# Design review: a minibinder against the C-terminal helix of ribonuclease H

The surface covered by this binder lies mostly along the C-terminal helix of ribonuclease H from a Trueperaceae bacterium. That helix is acidic at its start, offers alanines and leucines in the middle, and runs into an arginine-rich tail. Neighbouring strands complete the site. The binder was a 75-residue protein of three helices. All structures described here were models, and every effect on binding was predicted from them rather than measured.

Target sequence: MCPKNDPDSQASLFAASPGAATDRPAPLAPLRNVTAYTDGSCDTASGHGGWAYMLVADGQERTEAGYAPDTTNNRMELTAAVRALAALEQASDVTVVTDSEYLKKAFTDGWLKNWLRNGWRTAARQPVKNRDLWEELLELEKRHRVRWSWTKGHAGHAENEAVDALALAARRSRGRR

Starting binder sequence: FKRHKKTKADLAFMAGMIKIYKAMSPEQRQRELDEVTYLIRRLIKSIQATSNPKLKALLENWLDIALDTLESILA

Each design was made from the current lead, initially the starting binder, and compared with it.

## The arginine-rich end of the site

The first design changed binder Asp10 to Gly and Asp64 to Ala. Asp10, in helix 1, had formed a salt bridge with target Arg176, while Asp64, in helix 3, had no lasting target contact. The binder bearing both substitutions was predicted to underperform the current lead by a wide margin. Neither new residue engaged the target, and several contacts elsewhere disappeared, including that of binder Met17 with target Arg174. The missing salt bridge and glycine's tendency to loosen helices may both have contributed, though the two substitutions were not separated.

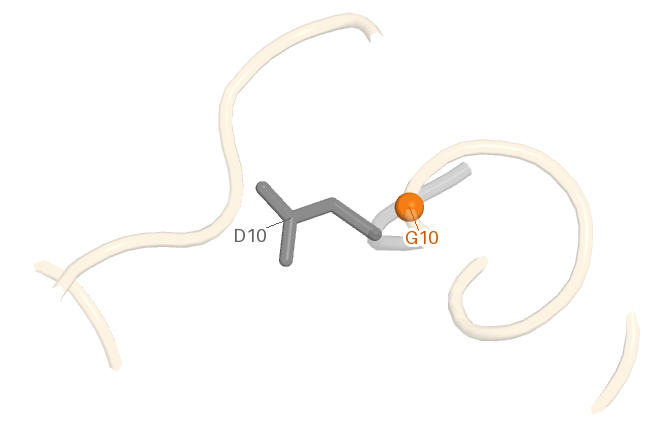
Asp10 to Gly, with the old binder laid onto the new pose and the old side chain gray and the new residue orange; target residues, blue in close-ups, are too distant to appear. Throughout, dashed lines are the polar contacts of just the one model drawn; the text counts only contacts that most of the models share.

Binder Glu32, which reached from helix 2 to form a salt bridge with target Arg172, was changed to Ala. Compared with the current lead, this binder showed a large loss of predicted affinity. Ala32 made no persistent contact, and the binder settled into a different pose, suggesting that the charge pair helped to position it.

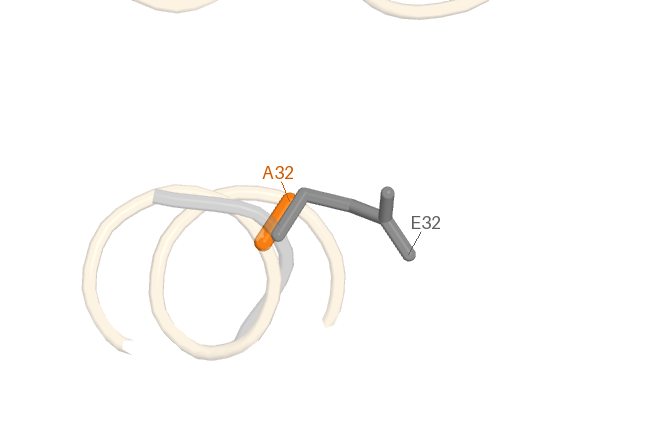
Glu32 to Ala, with the old binder laid onto the new pose and no target residue near enough to draw.

The next design combined Phe13 to Asp with Asn61 to Ile. Binder Phe13, in helix 1, had rested against target Arg174 and Arg176, and Asn61, in helix 3, had grazed Arg177. The variant was expected to bind less tightly than the current lead. Asp13 only brushed Arg177, Ile61 held no contact, and binder Asp10 lost its salt bridge, although Glu32 gained one with Arg174. A ring lying against the arginines may suit position 13 better than another negative charge, but Ile61 could share the blame.

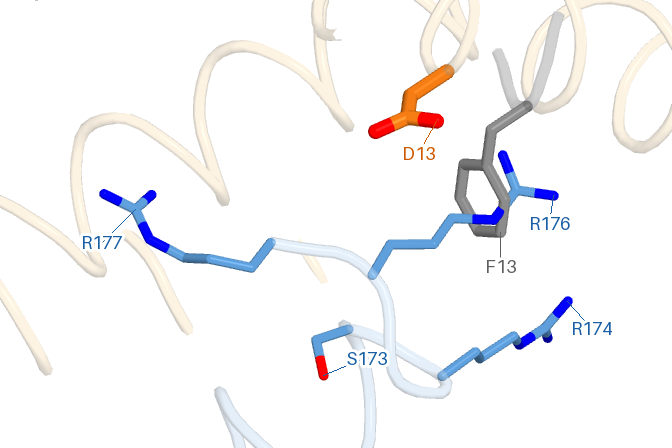
Phe13 to Asp, shown with target Ser173, Arg174, Arg176 and Arg177.

Binder Asp10, the partner of target Arg176, was then changed to Trp on its own. In the predictions, this binder fell far short of the current lead. Trp10 found no stable contact, binder Asp68 also let go of Arg176, and Met17 again left target Arg174. Both a tiny and a bulky replacement had now fared poorly, which pointed to a need for the carboxylate.

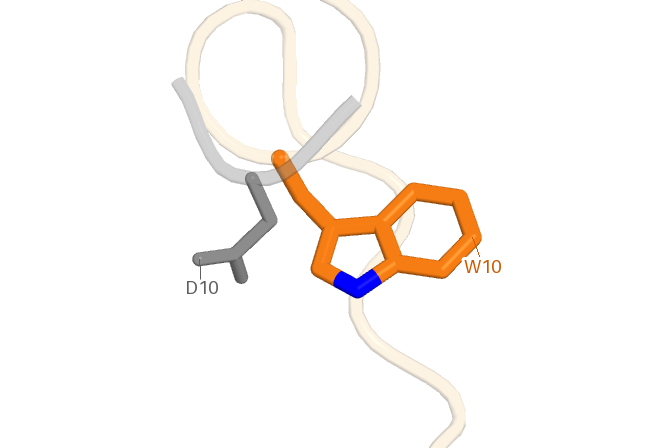
Asp10 to Trp, with the old binder laid onto the new pose and no target residue within drawing range.

Near the end of helix 3, binder Ile73, which lightly touched target Arg172, was changed to Gln. Relative to the current lead, the design lost computed affinity. Gln73 touched Arg172 just as lightly, so the contacts did not explain the result.

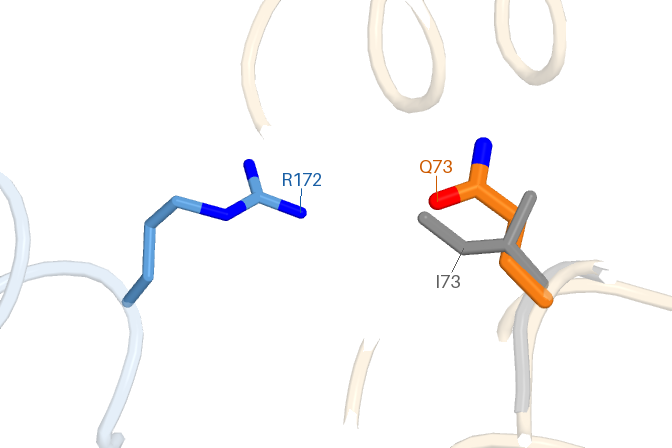
Ile73 to Gln, shown with target Arg172.

## Binder helix 2 along the target helix

Glu35 to Trp was paired with Leu43 to Tyr. Binder Glu35 had formed salt bridges with target Arg171 and Arg172 and lain against Leu168 and Arg172, while Leu43 had skimmed Ala165 and Ala169. The variant was predicted to bind far less tightly than the current lead. It could not be placed reliably on the target, so its contacts were unknown. Lost charge pairing and crowding by two large rings were both plausible causes.

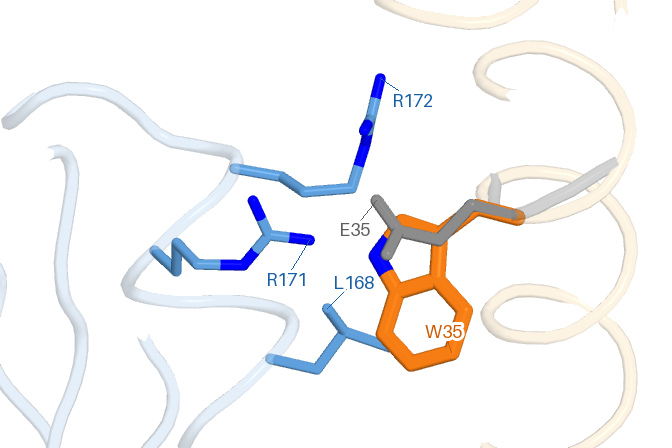
Glu35 to Trp, with the variant laid onto the earlier design's pose beside target Leu168, Arg171 and Arg172.

Another design changed Ser46 to Phe and Leu70 to Lys. Binder Ser46 had only just reached target Ala162, and Leu70, in helix 3, had no regular partner on the target. The binder bearing this pair outperformed the current lead in the predictions, and both substitutions were carried forward. Phe46 lay across target Glu161, Ala162 and Ala165, while Lys70 stayed out of contact. The small alanines probably left room for a ring to cover the helix surface, although this comparison could not exclude a contribution from Lys70.

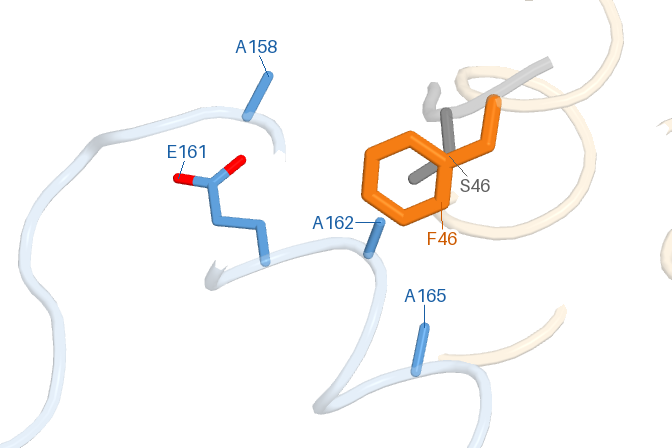
Ser46 to Phe, shown with target Ala158, Glu161, Ala162 and Ala165.

Binder Leu43, which had no consistent target contact in the current lead, was changed to Val. The resulting binder showed a large drop in predicted affinity. Val43 was likewise out of contact, and binder Trp62 came away from target Leu166. That change hardly explained so large an effect. Leucine may support the binder's own helical packing, a job that the shorter, beta-branched valine would do less well.

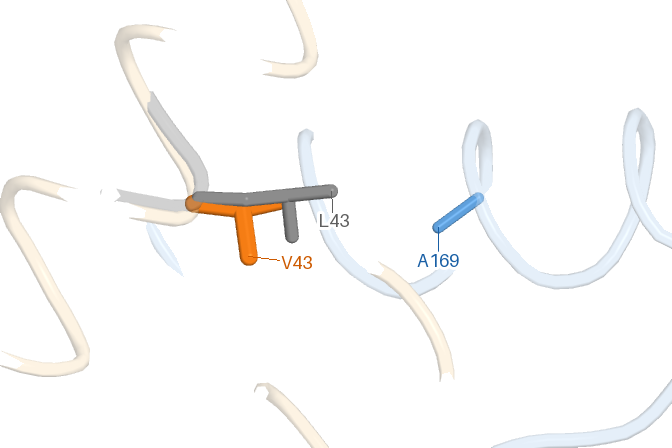
Leu43 to Val, shown with target Ala169.

Glu35 to Asp shortened the binder side chain that bridged to target Arg171 and Arg172 and leaned on Leu168. This variant was expected to bind less tightly than the current lead. Asp35 kept only a marginal contact with Arg172, and the hydrogen bonds from binder Tyr21 to Arg172 and from binder Asn61 to Arg177 were lost. Since the charge was unchanged, glutamate's extra reach seemed to be what mattered.

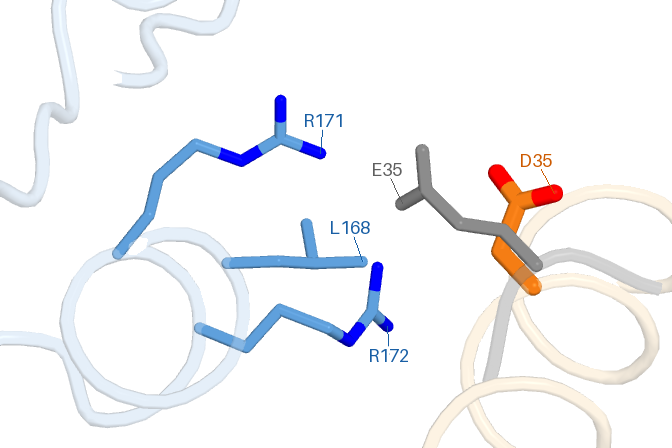
Glu35 to Asp, shown with target Leu168, Arg171 and Arg172.

## Where the target helix meets its tail

Binder Phe13, lying against target Arg174 and Arg176, was changed to Trp. The binder bearing Trp13 was predicted to outperform the current lead and took its place. The indole packed against target Ser173 and Arg176 and made a hydrogen bond to the Ser173 backbone. Binder Asp10 and Asp68 gained packing against Arg176, while Asn61 and Asp64 lost their links to Arg177. Taken with the earlier Asp13 design, this suggested a preference for an aromatic ring, with tryptophan adding surface and a hydrogen-bond donor.

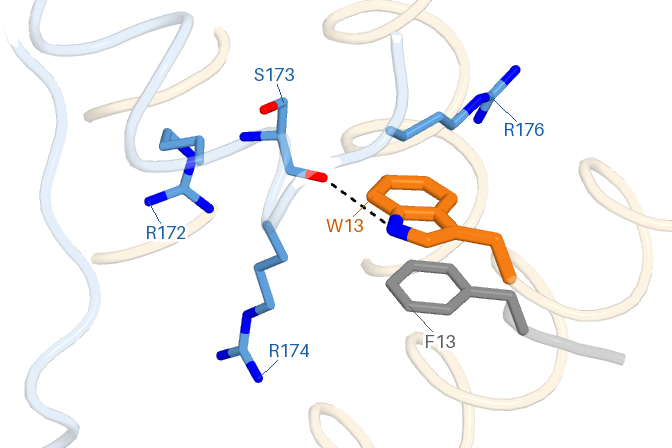
Phe13 to Trp, shown with target Arg172, Ser173, Arg174 and Arg176.

Ile20 to Gln came together with Glu32 to Tyr. Binder Ile20, in helix 1, had made glancing contact with target Arg174, and Glu32 had held its salt bridge with Arg172. Against the current lead, this binder showed a large loss of modelled affinity. Gln20 hydrogen-bonded to Arg174 and Tyr32 to target Asp43, while Asn52, in a binder loop, parted from target Glu61. The new hydrogen bonds apparently could not replace the salt bridge. That reading agreed with the Ala32 design, though Gln20 may also have carried a cost.

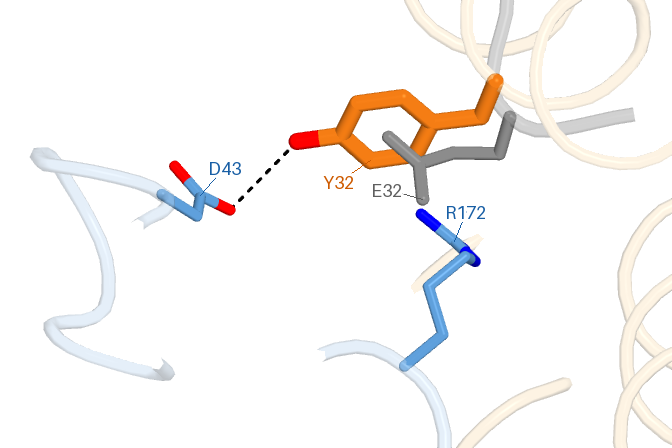
Glu32 to Tyr, shown with target Asp43 and Arg172.

## The acidic start of the target helix

Binder Phe46, which covered target Glu161, Ala162 and Ala165, was changed to Lys. The variant was predicted to bind less tightly than the current lead. Lys46 packed only against Ala162 and formed no salt bridge with Glu161, while neighbouring binder Lys45 lost the one it had. With Lys70 present in both designs, the comparison suggested that position 46 was better served by a broad nonpolar ring than by a complementary charge.

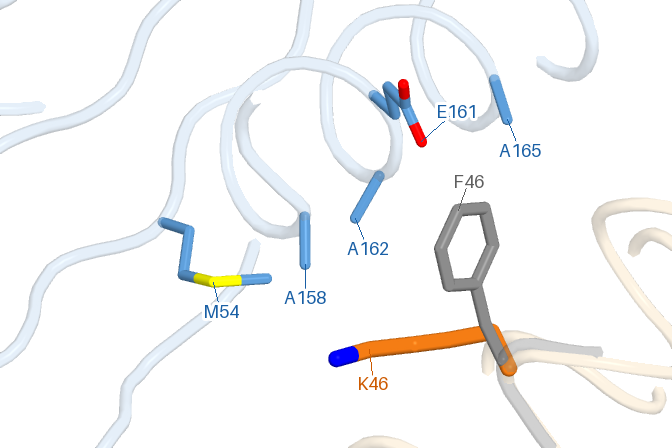
Phe46 to Lys, shown with target Met54, Ala158, Glu161, Ala162 and Ala165.

## The contact face of binder helix 3

Binder Thr69, at the edge of contact with target Arg172, was changed to Gln. In the predictions this binder performed like the current lead, and the substitution was not kept. Gln69 packed against Arg172 and hydrogen-bonded to both its side chain and its backbone, and binder Val36 also met that arginine. The cost of desolvating and ordering a flexible polar side chain may have cancelled the benefit.

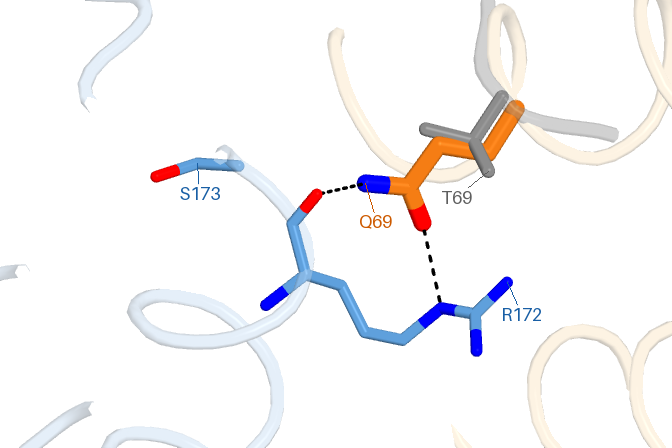
Thr69 to Gln, shown with target Arg172 and Ser173.

Met17 to Tyr was combined with Ile65 to Phe. Binder Met17, in helix 1, had rested on target Arg174, and Ile65 on Ser173, Arg176 and Arg177. Compared with the current lead, the binder carrying both showed a loss of predicted affinity. Tyr17 hydrogen-bonded to target Arg172, but binder Tyr21 lost its own bond to that residue. Phe65 retained Ser173 and Arg176 but not Arg177, and binder Trp62 lost contact with target Ala65. Either new ring may have displaced well-seated neighbours.

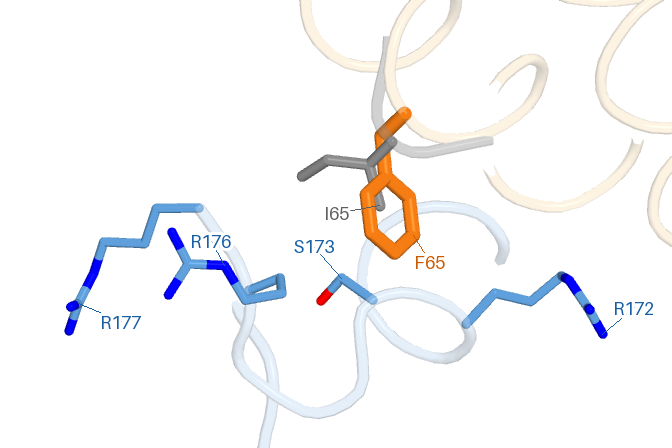
Ile65 to Phe, shown with target Arg172, Ser173, Arg176 and Arg177.

Binder Trp62 was changed to Tyr. The tryptophan had spanned target Ala65, on a strand, and Leu166, Ala169, Ala170 and Ser173, on the helix. The variant was expected to bind more tightly than the current lead, and it was kept. Tyr62 touched the same residues, while binder Leu58 shifted from target Thr63 to Leu166. The smaller ring may have let helix 3 sit more snugly, although its own contacts offered no explanation.

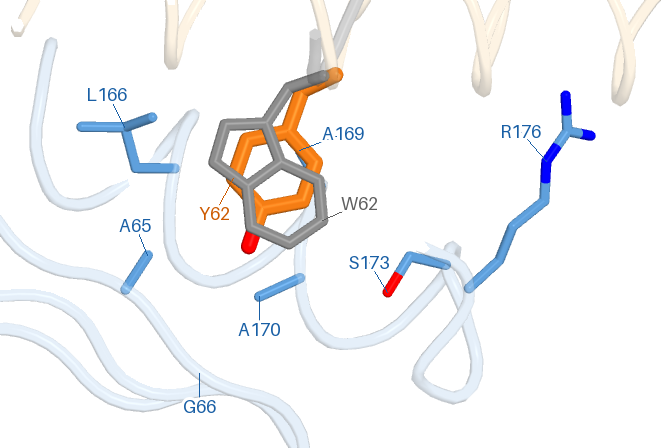
Trp62 to Tyr, shown with target Ala65, Gly66, Leu166, Ala169, Ala170, Ser173 and Arg176.

## The whole interface

The best design overall carried Phe13 to Trp, Ser46 to Phe, Trp62 to Tyr and Leu70 to Lys. It was predicted to bind far better than the starting binder, and its interface was modelled with confidence.

Final binder sequence: FKRHKKTKADLAWMAGMIKIYKAMSPEQRQRELDEVTYLIRRLIKFIQATSNPKLKALLENYLDIALDTKESILA

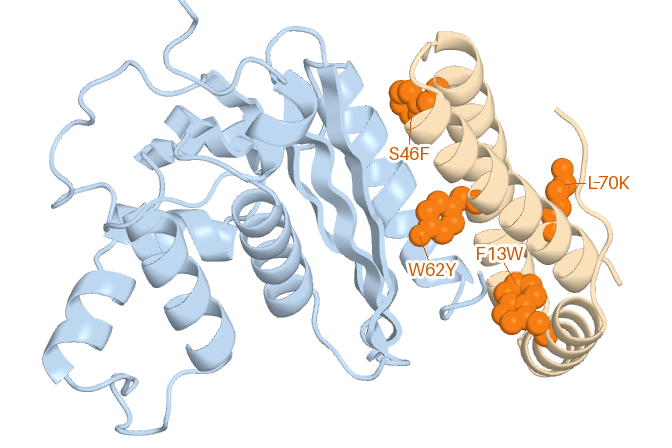
The final complex, with the target pale blue, the binder pale orange and the side chains that differ from the start as orange spheres.

The predictions favored acidic binder residues facing the target's arginines: Asp10, alongside Asp68, for Arg176, Glu32 for Arg172, and the full length of Glu35 for Arg171 and Arg172. They also favored aromatic rings at particular sites, with Trp13 against target Arg176, Phe46 over Ala162 and Ala165, and Tyr62 between helix and strand. Binder Leu39, Leu58 and Leu59 covered the nonpolar middle of the target helix, and Arg42 and Lys45 paired with its Asp164 and Glu161, though none of these was varied.

The modelled results argued against removing the acids at binder positions 10 and 32, shortening Glu35, trading the rings at 13 or 46 for charges, or adding rings at 17 and 65 together. They also favored keeping Leu43 and Ile73, however little these touched the target. Extra hydrogen bonds alone were no sure route to tighter predicted binding, least of all where a salt bridge was given up for them.